Biochemist: The target is a putative transposase, a YhgA-like domain-containing protein from Robinsoniella sp. RHS, possibly just one domain of it. Its site combines an exposed strand with neighbouring helices, and the design is a 63-residue minibinder.

Target sequence: MRKTDTISPVMTQVVYYGEEEWDGPMSLFDMFGDEVDKEFLRQYIPDYSIRVINICKIKDYEKFETDLKAVFGLIQNRDSKQGFKEFIEKNKEHYKNMASDAYEVAAVFMHKKQLLEFERLAKTEEGGIDMCKAIDEMILEGEQRGELIGFELMGRLAKKMFEDGKTKEFFEFACEQDKRQDLLEKYQII

Starting binder: SSRSNRRLTVRPETDDPDDLLFARFLLRVIDDADDDDDILSITATPYIIGGKKFIVIHFIFKP

This is the structural model for those sequences.
Amino acid sequence: MRKTDTISPVMTQVVYYGEEEWDGPMSLFDMFGDEVDKEFLRQYIPDYSIRVINICKIKDYEKFETDLKAVFGLIQNRDSKQGFKEFIEKNKEHYKNMASDAYEVAAVFMHKKQLLEFERLAKTEEGGIDMCKAIDEMILEGEQRGELIGFELMGRLAKKMFEDGKTKEFFEFACEQDKRQDLLEKYQII
Amino acid sequence: SSRSNRRLTVRPETDDPDDLLFARFLLRVIDDADDDDDILSITATPYIIGGKKFIVIHFIFKP
């Protein structure tokens, strides 16, 4: 190897997409086990930092001019229902007709894989995905499922209370939230 | 129907479609941000270690 020979610089980044804080290694020496004498090794082996980026905390998404800008925008605004809705409404040009791969990646990175189930329902005539429609359909399905479950639980409560001779108490208390919860627990429905 | 087939074809966590989508996304991020002539090549590898999902990216820069 001659002094005039060169090598390309290399940067290594870890991109993390879990919801919890990164608690893995932050340097080469952090990757060694506890049996390793790190104080001794520092005399002979240089340490170097590992760059860890949480995909959910990327702030500079404005530099992206494609589907990536749309994806990172959703990720950064997913923490509140109201803020998320406002962001999508403000940026309709990105979200009315998302590329299907951008939509799918967004669902994964937001930890909302349920959105994948609504991709076909939200397909546009242009072949993209309407993110607003997908979210609306997902919410509607959740509301309908919750309603059906609630009907079943109350039906089972009414039946058990009738069998127990407590029909009057059912009509007096089943509409009161705290009493309803107590009754459902008493009859071991929940 | 394809929704039903996907749900019936559950794979181990290491074969989770989320990792494939994440890798695809990262490649698209890199491609779309590739107005930076300083980057020679990029390699991205997904991992699941200790229950944590992450991608290791190597950026090789021009001198």

Structural biologist: The binder lays its third strand along the target's strand and its first helix against the target's helices. All the structures and binding outcomes here are computed, not measured.

Biochemist: Is the binder's Pro63Lys replacement predicted to strengthen or weaken binding?

Structural biologist: Neither; predicted binding stays about the same. Pro63, at the binder's tail, only grazes target Ser8 and Pro9. Lysine hydrogen-bonds to target Thr6 and rests against Ile7 and Ser8, but contacts at a chain end may be too mobile to help. The starting design remains the baseline.

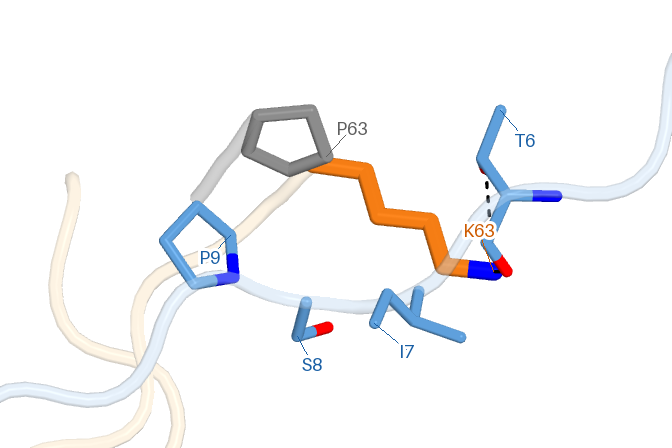
Pro63Lys near target Thr6, Ile7, Ser8 and Pro9, with the old side chain gray, the new one orange and target residues blue. Throughout, dashed lines are the polar contacts of just the one model drawn; some don't hold up in repeat predictions, and the text doesn't count them.

Biochemist: Does the Lys53Arg variant bind less or more avidly than the baseline?

Structural biologist: About equally avidly, in the prediction. Lys53, on the third strand, lies against target Tyr17, whereas arginine keeps the charge but only skims Tyr16 and Tyr17. The pose shifts, and the binder's helix loses its contacts with target Leu68 and its salt bridge to Asp101, at no evident net cost.

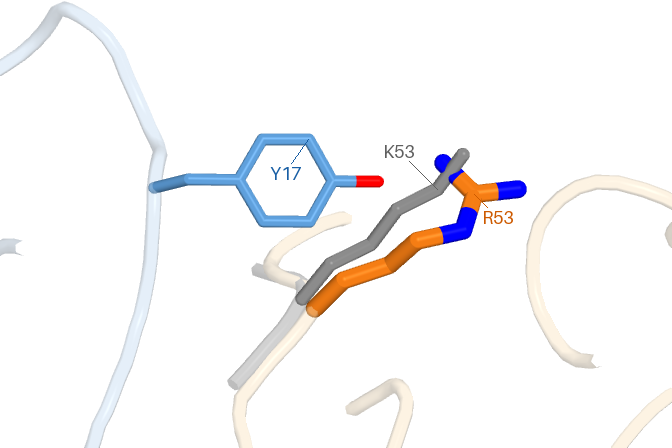
Lys53Arg beside target Tyr17.

Biochemist: Would Arg7Leu + Leu21Ala + Leu40Asp lose grip on the target?

Structural biologist: No, its modelled grip is about the same. Binder positions 7 and 40, on the first and second strands, contribute little contact before or after. In the helix, Leu21 leans on target Glu104 and Val108, while alanine just brushes Val105, so that packing seems dispensable.

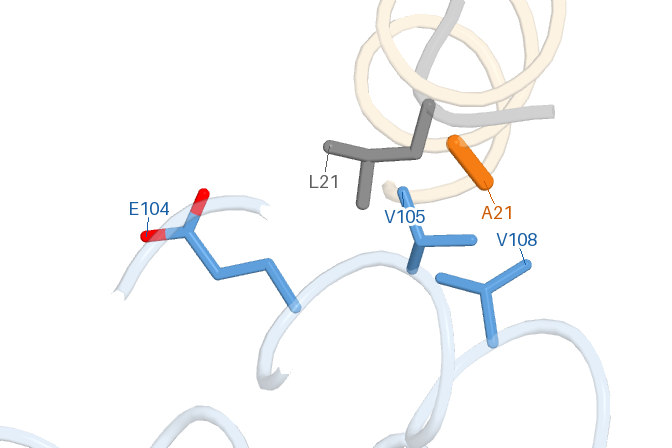
Leu21Ala with target Glu104, Val105 and Val108.

Biochemist: Does Phe22Tyr + Ile57Tyr + His58Trp make this a weaker binder?

Structural biologist: Yes, it is predicted to be weaker, and the complex cannot be placed reliably. In the baseline, the helix's Phe22 nestles against target Val15, Tyr17 and Phe109. On the third strand, Ile57 pairs with target Gln13 and touches Val15, while His58 hydrogen-bonds to Thr12. Larger side chains may crowd this region, but no single replacement can be blamed.

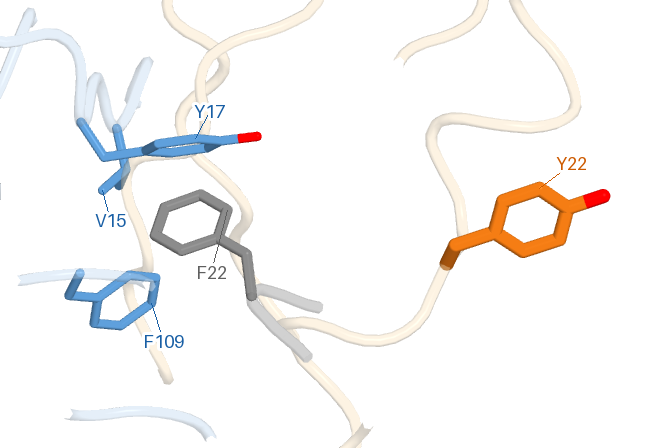
Phe22Tyr laid onto the earlier design's pose, with target Val15, Tyr17 and Phe109.

Biochemist: After Pro63Ser, does the binder attach better?

Structural biologist: No, it is expected to attach about as before. Serine gives up proline's faint contact with target Ser8 and Pro9. With lysine also neutral, this terminal position appears to matter little.

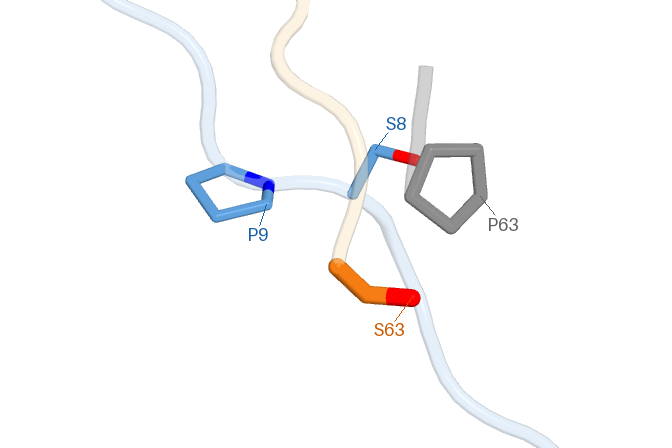
Pro63Ser near target Ser8 and Pro9.

Biochemist: Is Asp19Ser predicted to strengthen or weaken binding?

Structural biologist: Predicted to strengthen it greatly, and it becomes the baseline. Both residues, early in the binder's helix, hydrogen-bond to target Tyr17. The helix resettles: binder Phe22 gains target Val105, and binder Phe25 trades target Ile55, Phe72 and Phe109 for Asp67 and Asp101. A small, neutral partner for Tyr17 may seat the helix better or relieve repulsion from an acidic target, though the contacts don't establish why.

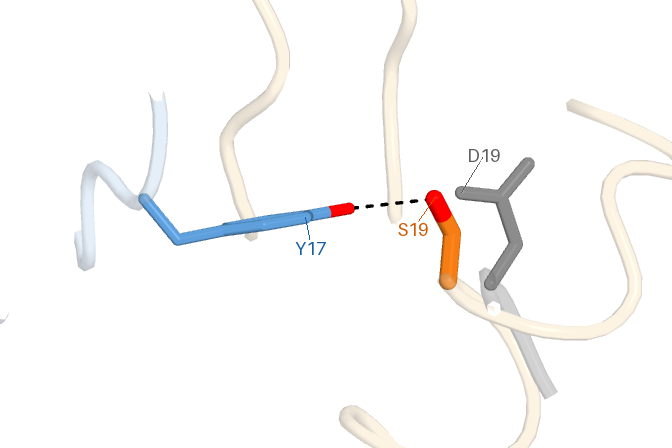
Asp19Ser beside target Tyr17.

Biochemist: Does Arg7Glu + Phe22Leu + Val29Ala bind less or more avidly than that new baseline?

Structural biologist: More avidly, by prediction, so all three replacements join Ser19 in the baseline. Leu22 keeps target Tyr17, Ile55 and Phe109 but releases Val15 and Val105. Ala29 meets target Leu68 as valine does, and position 7 still has no stable contact. Binder Ile57 gains target Val15, while binder Lys53 loses a backbone hydrogen bond to target Tyr17. Smaller helix side chains may fit more comfortably, but the credit belongs to the set.

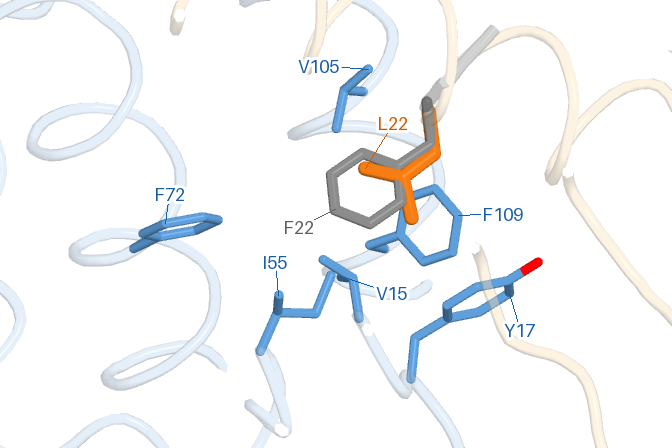
Phe22Leu among target Val15, Tyr17, Ile55, Phe72, Val105 and Phe109.

Biochemist: Would the Leu40His variant lose grip?

Structural biologist: No, the computed grip is essentially unchanged. Leu40 scarcely reaches target Ser8, and the more polar histidine finds no lasting partner. A salt bridge appears between binder Lys52 and target Glu20, without apparent benefit.

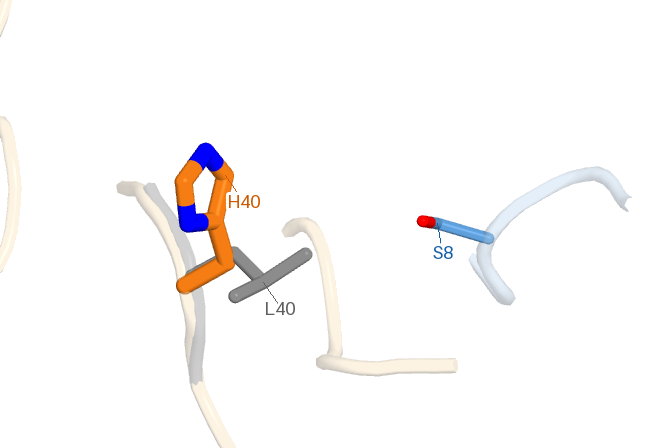
Leu40His near target Ser8.

Biochemist: Does Leu40Phe make it a weaker binder?

Structural biologist: Not weaker, just equivalent in the model. The ring loses leucine's glancing contact with target Ser8. Extra hydrophobic surface presumably offers little when there is nothing to bury it against.

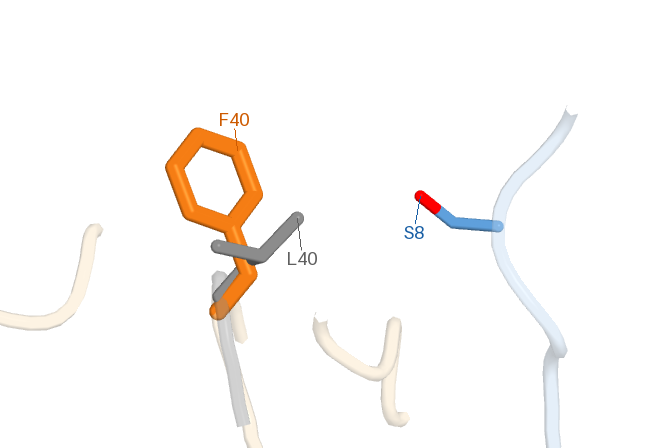
Leu40Phe near target Ser8.

Biochemist: After Leu21Ala + Phe54Tyr + Phe61Ser, does it attach better?

Structural biologist: No, predicted attachment is about as before. Ala21 gives up most of leucine's packing on target Glu104 and Val105. On the third strand, Tyr54 keeps phenylalanine's contacts with target Val14, Tyr16 and Trp22. Ser61 preserves the hydrogen bonds to target Ser8 and Pro9, which use the binder's backbone and so need no ring. Binder Lys53 regains its backbone bond, while binder Ile57 loses its packing on target Val15.

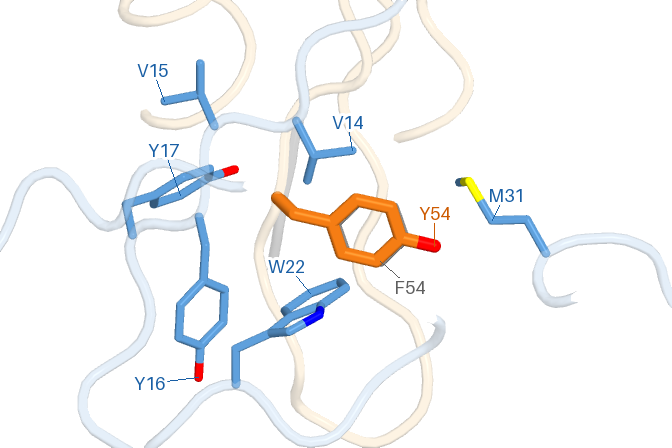
Phe54Tyr with target Val14, Val15, Tyr16, Tyr17, Trp22 and Met31.

Biochemist: Is Leu21Tyr + Leu40Val + Phe54Trp predicted to strengthen or weaken binding?

Structural biologist: Predicted to weaken it. Tyr21 keeps target Glu104 but loses Val105, Val40 has no stable contact, and Trp54 still meets target Val14, Tyr16 and Trp22. Binder Ser19 and Lys53 even add contacts with target Tyr17. Since alanine at 21 is tolerated, lost packing is a poor explanation; added bulk at 21 or 54 is plausible but unproven.

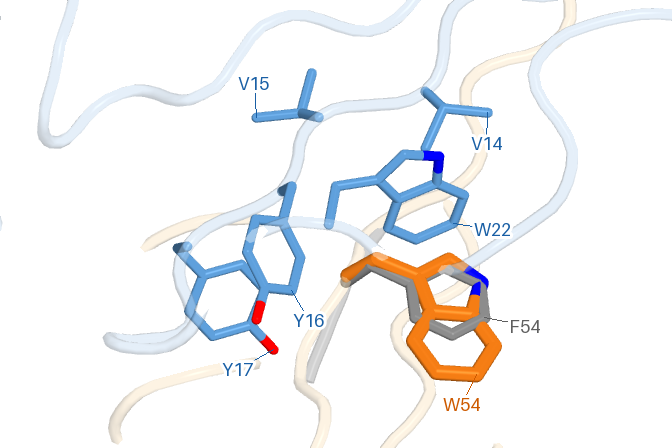
Phe54Trp with target Val14, Val15, Tyr16, Tyr17 and Trp22.

Biochemist: Does Glu13Arg + Lys52Leu + Phe54Tyr bind less or more avidly?

Structural biologist: Equally avidly, as modelled. Binder position 13, in a loop, stays out of the interface. On the third strand, Leu52 exchanges lysine's salt bridge to target Asp23 for packing on Tyr16 and Trp22, perhaps an even trade. Tyr54 again keeps its partners, and binder Lys53's backbone bond returns.

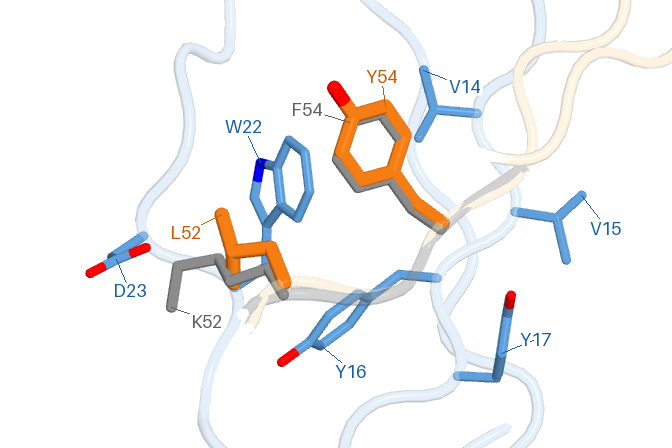
Phe54Tyr and Lys52Leu with target Val14, Val15, Tyr16, Tyr17, Trp22 and Asp23.

Biochemist: Would Asp18Glu loosen the grip?

Structural biologist: No, the predicted grip holds steady. Either acid, near the start of the binder's helix, forms a salt bridge with target Lys113 and touches Val108. The flexible lysine probably accommodates the extra length.

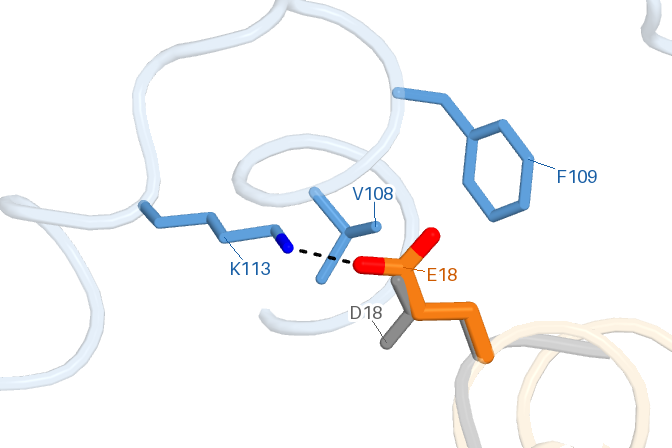
Asp18Glu with target Val108, Phe109 and Lys113.

Biochemist: Does Phe25Asn + Ile30Gln + Val56Trp make it a weaker binder?

Structural biologist: Yes, far weaker in the prediction. The helix's Phe25 sits among target Asp67, Leu68, Val71, Asp101, Ala102 and Val105; small, polar asparagine keeps only Val105. Gln30 loses isoleucine's light touch on target Leu68. On the third strand, Trp56 packs against target Thr12, Val14, Met31 and Ile50, where valine makes only faint contact. Emptying the Phe25 pocket is the likeliest cause, though these replacements come together.

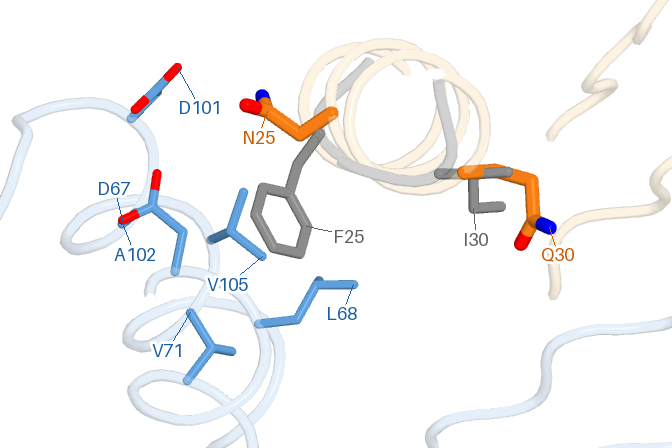
Phe25Asn and Ile30Gln with target Asp67, Leu68, Val71, Asp101, Ala102 and Val105.

Biochemist: With Leu40Asp alone, does it attach better?

Structural biologist: No, computed attachment is much the same. Aspartate loses the marginal contact with target Ser8. Acidic, polar and aromatic residues all behave alike here, as suits a position outside the main interface.

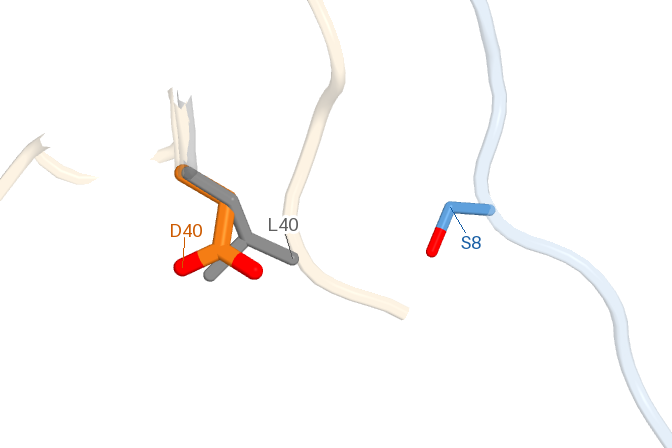
Leu40Asp near target Ser8.

Biochemist: Is Ala29Thr + Lys53Phe + Val56Tyr predicted to strengthen or weaken binding?

Structural biologist: Predicted to weaken it. Thr29 still meets target Leu68, Phe53 stays against target Tyr17 and adds a backbone bond to it, and Tyr56 packs on target Val14. These contacts don't explain the decline. Threonine is branched and less suited to helices than alanine, and a large ring at 56 again accompanies a loss, but neither is isolated.

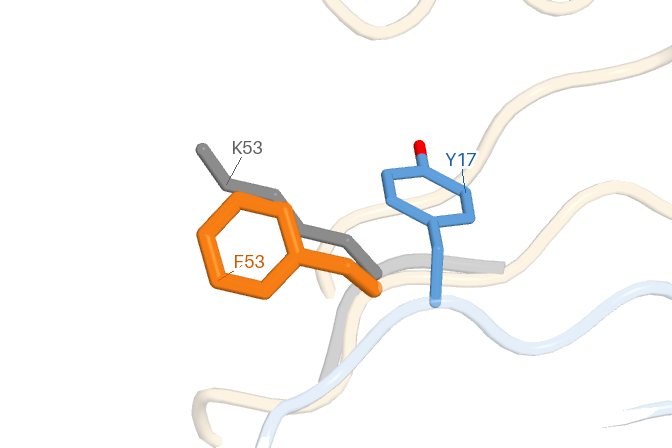
Lys53Phe beside target Tyr17.

Biochemist: Does Arg11Pro + Leu22Phe + Ala29Val bind less or more avidly?

Structural biologist: Less avidly, the model indicates. Phe22 recovers target Val15 and Val105, Val29 still meets target Leu68, and binder Ala33 gains target Glu65, but binder Ile57 loses its packing on target Val15. Restoring the larger pair may undo the earlier improvement. However, Pro11, though it has no stable target contact, could disturb the binder's first strand.

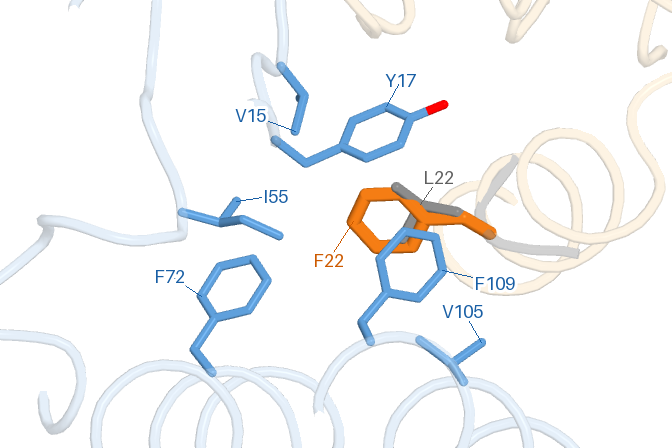
Leu22Phe among target Val15, Tyr17, Ile55, Phe72, Val105 and Phe109.

Biochemist: Would Ile60Thr lose grip?

Structural biologist: No, its expected grip stays about the same. Both residues only brush target Ser8, Pro9 and Val10, and threonine keeps the branched shape that suits the binder's third strand.

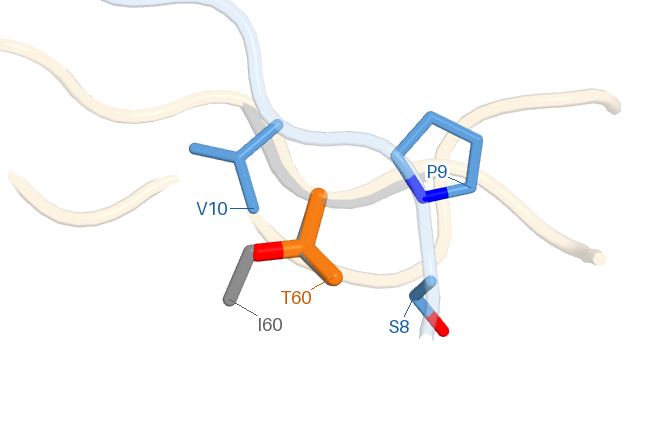
Ile60Thr near target Ser8, Pro9 and Val10.

Biochemist: Which design comes out best overall?

Structural biologist: The one carrying Arg7Glu + Asp19Ser + Phe22Leu + Val29Ala. It is predicted to bind far better than the start, with a confidently modelled interface.

Final binder: SSRSNRELTVRPETDDPDSLLLARFLLRAIDDADDDDDILSITATPYIIGGKKFIVIHFIFKP

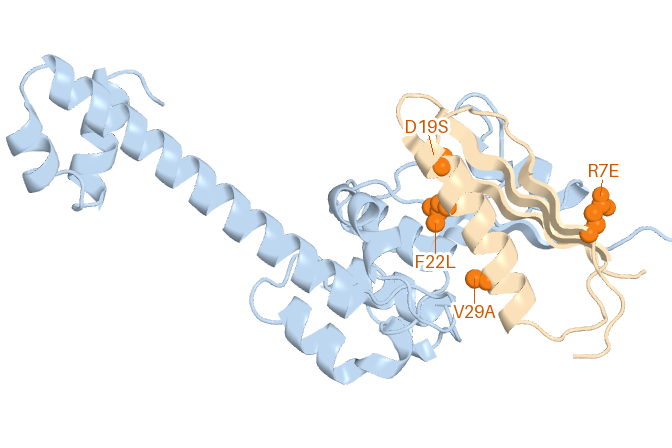
The whole final complex, with the target pale blue, the binder pale orange and side chains that differ from the start as orange spheres.

Biochemist: So what does this target want from a binder?

Structural biologist: The predictions favor a paired strand and a closely seated helix. Binder Ile55, Ile57, Phe59 and Phe61 make backbone hydrogen bonds along the target from Val15 to Ser8, while binder His58 bonds to target Thr12. Phenylalanine or tyrosine at binder position 54 suits target Val14, Tyr16 and Trp22.

On the binder's helix, the clearest preference is serine over aspartate at 19, facing target Tyr17. The favored design also has Phe25 in the pocket between the target's helices, with Leu22 and Ala29 as compact hydrophobic neighbours. An acid at binder position 18 meets target Lys113, and binder Arg28 pairs with target Asp67 and Asp101.

Binder positions 40, 60 and 63 offer little predicted gain. The models argue against a small polar residue at 25, proline at 11 and extra bulk at 21, 22, 29 or along the paired strand, though each warning comes from combined replacements.